Target, an HTH hxlR-type domain-containing protein: MSKEVMEETTAGENLLCPIRYAIDIVGGKWKLPIICMLAGGLPTRYSSIKRKLTGVTNMMLAQSLKELEAAGLVHREQYNEIPPRVEYTLTEKGKSMIPPLVKLAEWGAAHIREDKTCAAFCERCQSMK

Starting minibinder: SEFDPAAFAEFQNTPEFRRAHRRQMKVLEDSGDDDGTYIAAFLNVLYILRLFRERERRRRRRQ

Backbone model:
Amino acid sequence: MSKEVMEETTAGENLLCPIRYAIDIVGGKWKLPIICMLAGGLPTRYSSIKRKLTGVTNMMLAQSLKELEAAGLVHREQYNEIPPRVEYTLTEKGKSMIPPLVKLAEWGAAHIREDKTCAAFCERCQSMK
Amino acid sequence: SEFDPAAFAEFQNTPEFRRAHRRQMKVLEDSGDDDGTYIAAFLNVLYILRLFRERERRRRRRQ
Repeated sequence: MSKEVMEETTAGENLLCPIRYAIDIVGGKWKLPIICMLAGGLPTRYSSIKRKLTGVTNMMLAQSLKELEAAGLVHREQYNEIPPRVEYTLTEKGKSMIPPLVKLAEWGAAHIREDKTCAAFCERCQSMK
Repeated sequence: SEFDPAAFAEFQNTPEFRRAHRRQMKVLEDSGDDDGTYIAAFLNVLYILRLFRERERRRRRRQ
């Protein structure tokens, strides 16, 4: 009885966790790559994003952009031209994610140099296992 | 501000960025849509941002 109650309590999967929120909001194969691509601040057409994200399908890209827009990280702007032009940019909320990510990358770089066994880690951290 | 978007846009036009980006796209292209792919995408972005910051440090010390 009490152990089942404890397990049901720990099954509070619906509880908001700030770290879980941050990870989930940018989760998926393409969301962070899109954010990184837009971090330069230049308005970017859908076709340019798709071309640079090799292997992304129209369905996956459209869904990823929709989720980023719904999360308030990306802004979609349509210009009344012939034919119409649609461009994407980061919102202020989206831009605000970049500094924390940079800090995390810098922390890793600083401490990996203290670990002699990880000297090749920077290029090899993209390991293809 | 700690992060300069214009400087990052300049970095995106460098051979260093293009090499790193190409490698990362291959990793994502070769992976599925599971939790491992999510972590790979996360690590790829951190690597790009690290390269950018190292480049910015070198540029600031060009004197």

Every structure and outcome here is a prediction model's view of the interface, not a laboratory measurement.

## Design 1

Scoring the binder swaps p.Arg23Val, p.Glu29Ser and p.Val45Thr suggests essentially unchanged predicted binding. Thr45, similar to valine in shape but more polar, keeps the target's Leu32 and Cys36 and loses Pro33. Binder Val23 picks up target Ser127, while Ser29 stays at the margin. The starting sequence remains the working design.

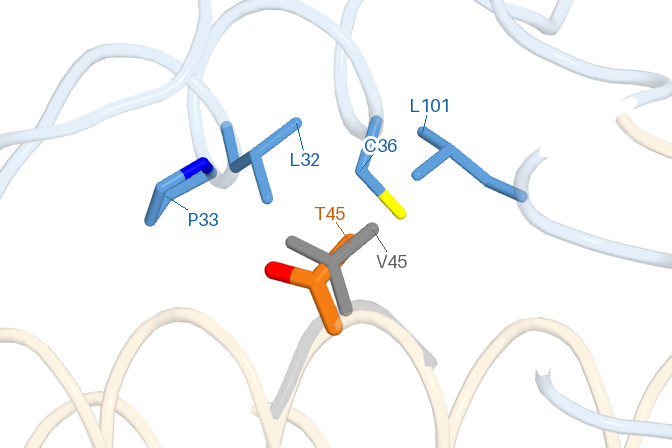
Binder swap p.Val45Thr (old side chain gray, new orange) beside target Leu32, Pro33, Cys36 and Leu101 (blue). In every panel, a dashed line is a polar contact in that particular model; a bond that most other predictions lack is treated as absent in the text.

## Design 2

According to the structural model, p.Phe8Thr with p.Val27Met decreases binding. Binder Phe8 covers the target's Cys36, Ala39 and Gly40, whereas Val27 only grazes the target. Threonine may be too small to replace the ring, but the variant cannot be placed reliably enough to tell.

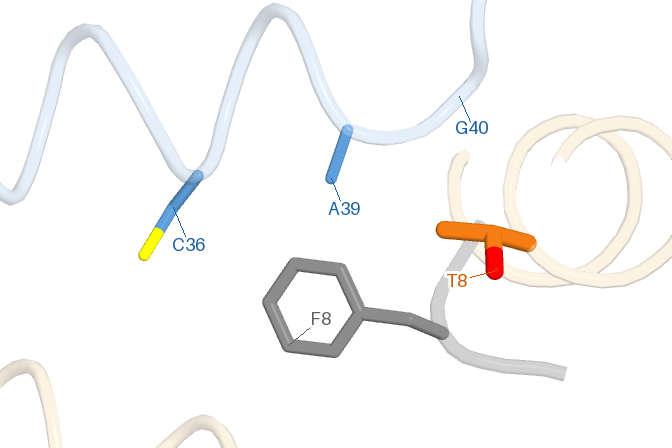
Swap p.Phe8Thr near target Cys36, Ala39 and Gly40.

## Design 3

The p.Leu43Tyr, p.Arg50Lys variant is predicted to bind far less tightly than the working design. Binder Leu43 only brushes target Gln126, and Arg50 sits near the like-charged target Arg113. Lysine keeps that charge and tyrosine adds bulk, but with no trustworthy pose the cause stays open.

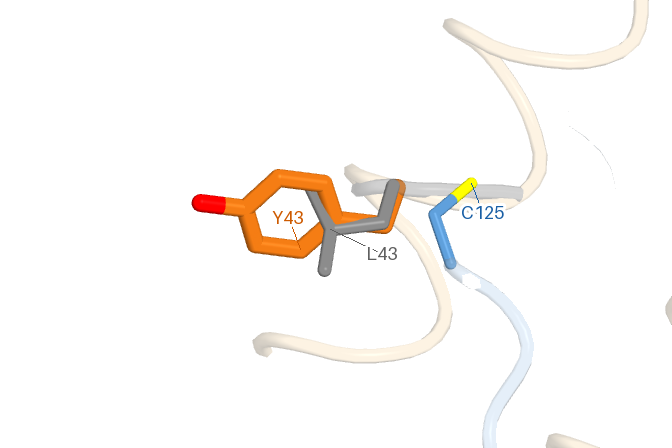
Swap p.Leu43Tyr near target Cys125, with the variant laid onto the earlier design's pose.

## Design 4

All told, the p.Phe8Tyr, p.Glu29Tyr, p.Leu46Arg variant is predicted to bind much more weakly. Binder Leu46 normally rests on the target's nonpolar Leu101, Leu104 and Ala105, where burying a charge should be costly. That makes arginine a plausible culprit, though the pose is uncertain and the two tyrosines could contribute.

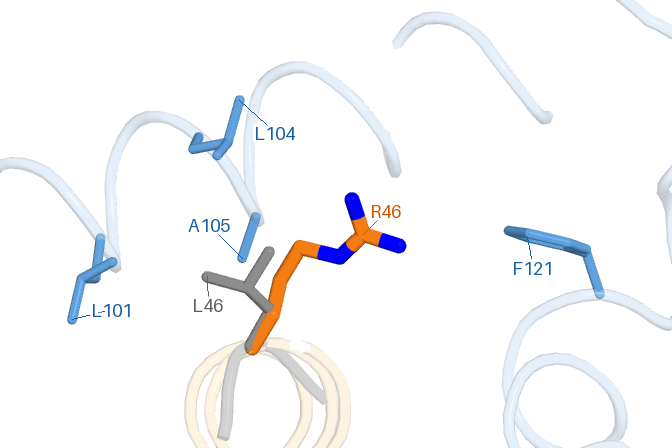
Swap p.Leu46Arg near target Leu101, Leu104 and Ala105, overlaid on the earlier design's pose.

## Design 5

Under p.Leu28Val, p.Thr37Gly and p.Tyr38Phe, interaction is predicted to be strongly favoured. Binder Tyr38 lies against target Gly27 and Gly28; Phe38 instead reaches Ile23, Val26, Gly27 and Leu32. Shedding the hydroxyl probably lets the ring settle into this greasy patch, though the swaps share the credit.

Binder Val28 preserves leucine's packing on target Lys29 and Trp30 and its backbone hydrogen bond to Lys29. Binder Gly37 largely releases that lysine, which gains a hydrogen bond from the backbone of binder Glu29. All three swaps enter the working design.

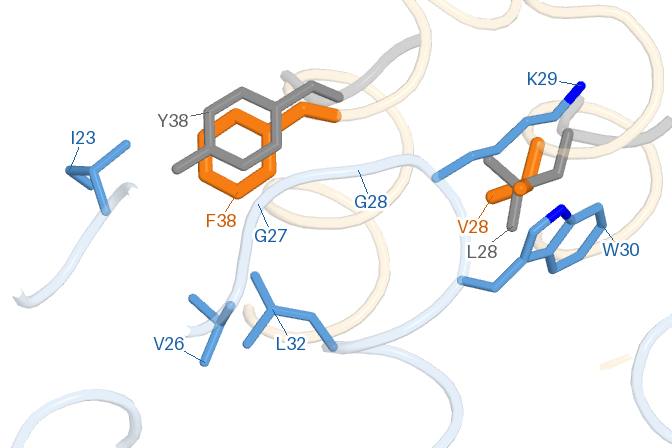
Swaps p.Tyr38Phe and p.Leu28Val with target Ile23, Val26, Gly27, Lys29, Trp30 and Leu32.

## Design 6

Scoring p.Phe8Met, p.Phe38Gln and p.Arg50Tyr suggests poorer predicted binding. Binder Gln38 hydrogen-bonds to the backbone of target Gly28 but abandons Ile23, Val26 and Leu32, while binder Met8 loses target Cys36. Binder Tyr50 adds a hydrogen bond to the target's Met128 backbone, yet these polar gains apparently cannot repay the lost packing.

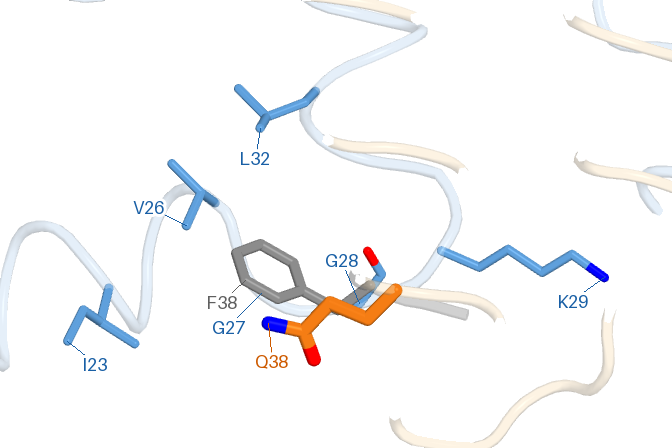
Swap p.Phe38Gln near target Ile23, Val26, Gly28 and Leu32.

## Design 7

According to the model, p.Gln12Arg decreases binding. Binder Gln12 hydrogen-bonds to the backbone of target Met37, whereas arginine merely leans on that residue. Because this swap comes alone, it suggests that glutamine's shorter, neutral amide suits the site better.

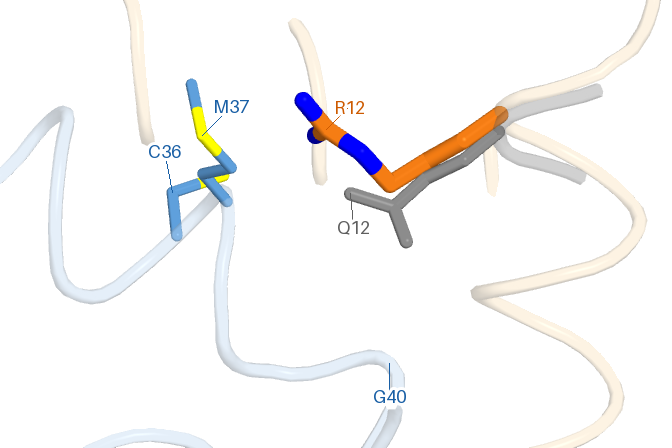
Swap p.Gln12Arg beside target Cys36, Met37 and Gly40.

## Design 8

The p.Pro5Val, p.Ile48Leu variant is predicted to bind less tightly than the working design. Binder Val5 still touches target Gly40, and Leu48 still touches target Cys36. However, binder Phe8 loses target Gly40 and binder Ala9 loses target Leu42, hinting that the binder's first helix sits differently.

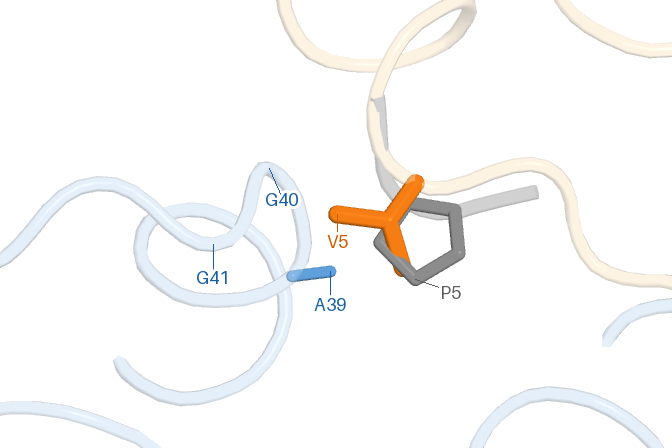
Swap p.Pro5Val near target Ala39, Gly40 and Gly41.

## Design 9

Overall, the p.Tyr47Met, p.Arg53His variant is expected to bind more weakly. Binder Met47 keeps target Cys125 but loses Met128. Binder His53, shorter than arginine and mostly uncharged, gives up both the packing on target Val102 and the salt bridge to Glu106. Either loss could matter.

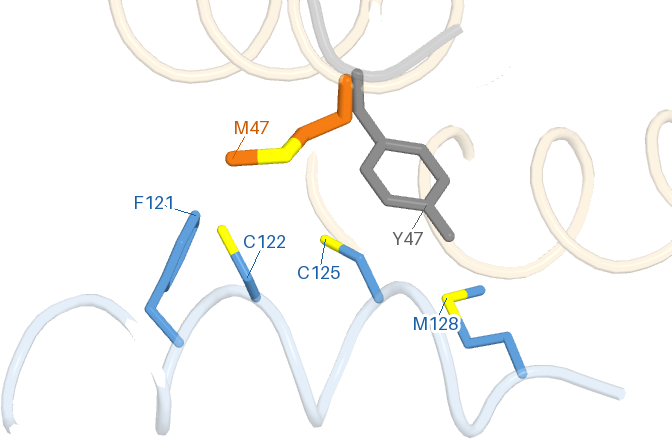
Swap p.Tyr47Met near target Cys125 and Met128.

## Design 10

With p.Phe38Ile and p.Arg53Ala, interaction is predicted to be disfavoured. Binder Ile38 touches only target Gly28, leaving the patch that phenylalanine covers, so hydrophobicity without the ring's reach seems insufficient. Binder Ala53 also forfeits target Val102 and the Glu106 salt bridge, which prevents blaming either swap alone.

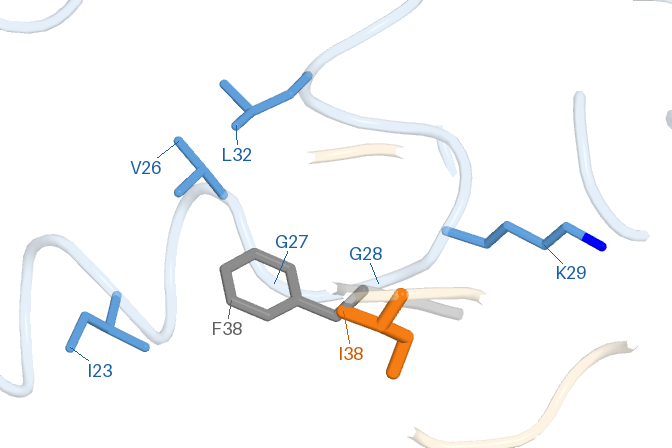
Swap p.Phe38Ile near target Ile23, Val26, Gly28 and Leu32.

## Design 11

Scoring p.Pro5Leu points to poorer predicted binding. Leucine keeps target Gly40 and adds Lys95, but binder Ala9 loses target Leu42, just as in the valine variant. Proline's rigid ring may help set the start of the binder's first helix against the target.

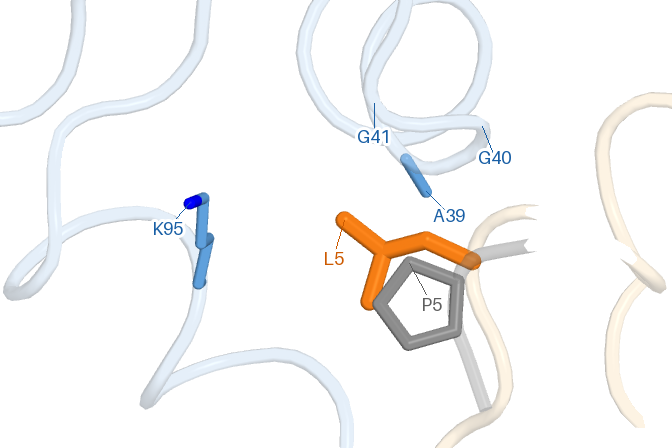
Swap p.Pro5Leu near target Gly40 and Lys95.

## Design 12

According to the model, p.Phe17Tyr with p.Phe42Leu increases binding. Binder position 17 has no lasting target contact before or after. Binder Leu42 keeps target Leu32 but drops phenylalanine's contacts with Leu101 and Leu104, so the contacts do not explain the gain. Both swaps join the working design.

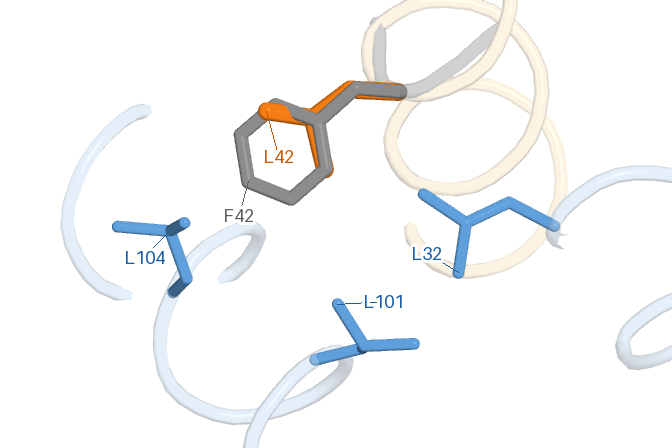
Swap p.Phe42Leu beside target Leu32, Leu101 and Leu104.

## Design 13

The p.Arg23Phe, p.Val27Ile, p.Val45Ile variant is predicted to bind more tightly than the working design. Binder Ile45 keeps target Leu32 and Cys36 and, being one carbon larger, also reaches Leu101. Binder Phe23 meets target Met128 where arginine had no stable partner, while position 27 stays off the target. Extra nonpolar packing plausibly helps, and all three swaps carry forward.

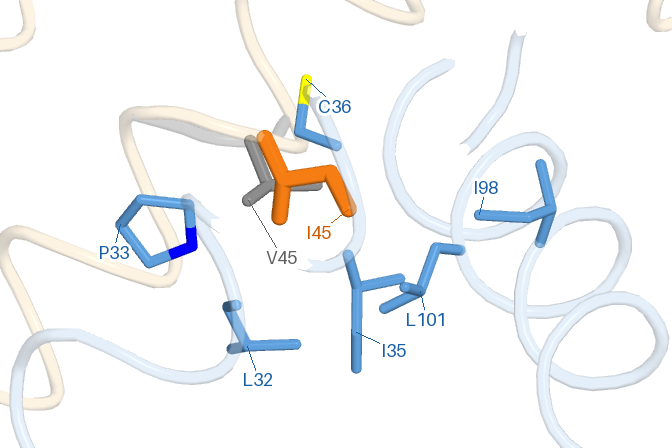
Swap p.Val45Ile among target Leu32, Cys36 and Leu101.

## Design 14

All told, the p.Val28Phe, p.Ser31Gly, p.Asn44Ser variant is predicted to bind far more weakly. Binder Gly31 loses serine's backbone hydrogen bond to target Lys29, and Ser44 loses asparagine's faint touch on target Pro33 and Cys36. Binder Phe28 adds Pro33, but neighbouring Met25 and Glu29 lose target Trp30 and Gly55, respectively. A bulky ring near a more flexible loop may unsettle this region.

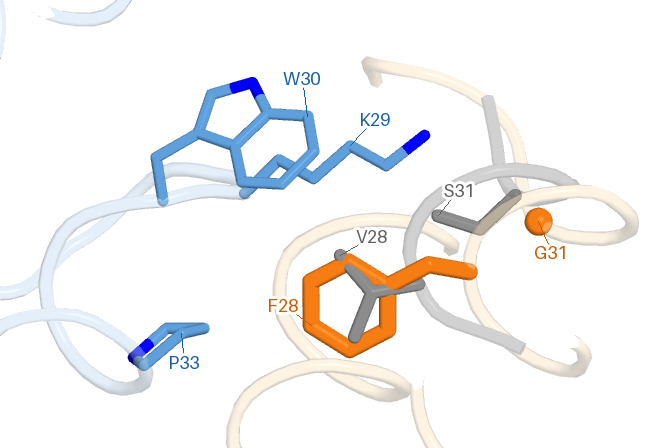
Swaps p.Val28Phe and p.Ser31Gly near target Lys29, Trp30 and Pro33.

## Design 15

Under p.Asn44Tyr, interaction is predicted to be favoured. Asparagine hardly reaches target Pro33 and Cys36, whereas tyrosine packs against both. Its broad ring apparently covers spare nonpolar surface, outweighing losses elsewhere that include the salt bridge from binder Arg57 to target Glu106. This single swap enters the working design.

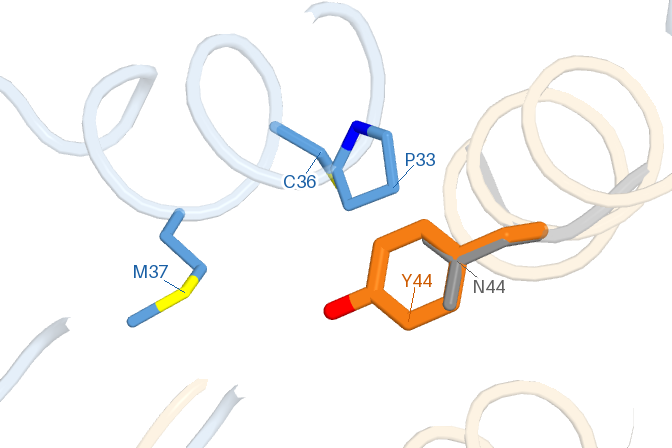
Swap p.Asn44Tyr beside target Pro33, Cys36 and Met37.

## Design 16

Scoring p.Phe8His, p.Met25Ile and p.Ile45Leu suggests much poorer predicted binding. Binder His8 loses target Cys36, as methionine does there. Binder Ile25 keeps target Leu53 and trades Thr54 for Trp30, while binder Leu45 keeps target Leu32 and Cys36 and touches Leu101. The smaller, more polar ring at position 8 is a suspect, but the contacts hardly explain so large a drop.

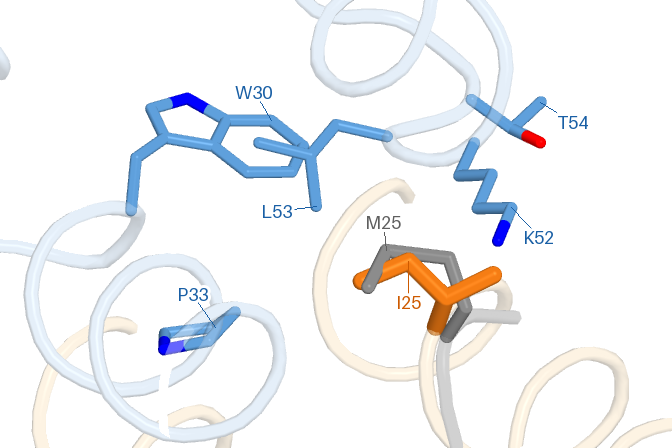
Swap p.Met25Ile near target Trp30, Leu53 and Thr54.

## Design 17

According to the model, p.Glu29Ser with p.Ala41Gly leaves binding about the same. Binder Ser29 loses target Gly55 but forms hydrogen bonds with Lys29 and the Thr54 backbone. Binder Gly41 gives up most of alanine's packing on target Lys29 and Pro33. Gains and losses may cancel, and the working design stands.

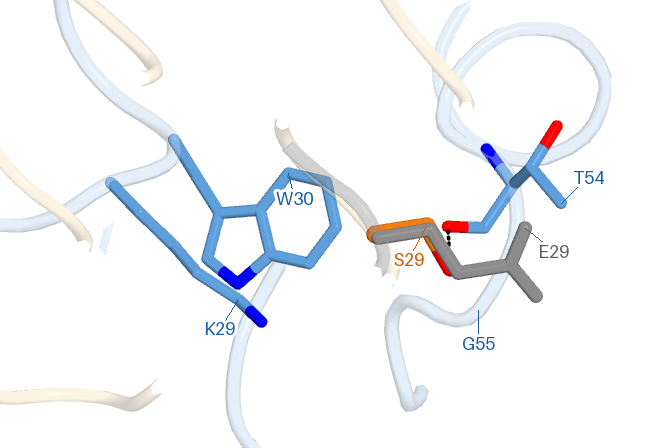
Swap p.Glu29Ser near target Lys29, Thr54 and Gly55.

## What the predictions favour

Design 15 is the best overall, with a confidently modelled interface and far better predicted binding than the start.

Final sequence: SEFDPAAFAEFQNTPEYRRAHRFQMKIVEDSGDDDGGFIAALLYILYILRLFRERERRRRRRQ

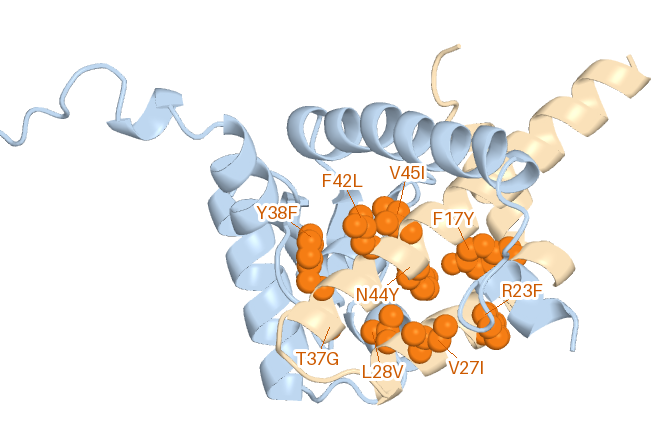
The final complex, with the target pale blue, the binder pale orange and side chains that differ from the start as orange spheres.

The predictions favour a largely nonpolar face on the binder's third helix. Phe38 covers target Ile23, Val26 and Leu32, while Tyr44, the clearest individual gain, covers target Pro33 and Cys36. Aliphatic side chains at binder positions 42, 45, 46, 48 and 49 fill the stretch from target Leu32 and Cys36 to Leu101 and Ala105.

On the binder's first helix, the model prefers Pro5 and Phe8 against the target surface around Gly40, with Gln12 hydrogen-bonding to the Met37 backbone. Target Lys29 is held by the backbones of binder Val28 and Ser31 and a salt bridge from Asp33, while binder Arg53 pairs with target Glu106. Binder position 29 appears to tolerate serine.

The clearest things to avoid are leucine at binder position 5 and arginine at 12. More tentatively, since these swaps come in combinations, the predictions disfavour replacing the binder's Phe8, Phe38 or Arg53, putting a charge at 46, and pairing a bulky residue at 28 with glycine at 31.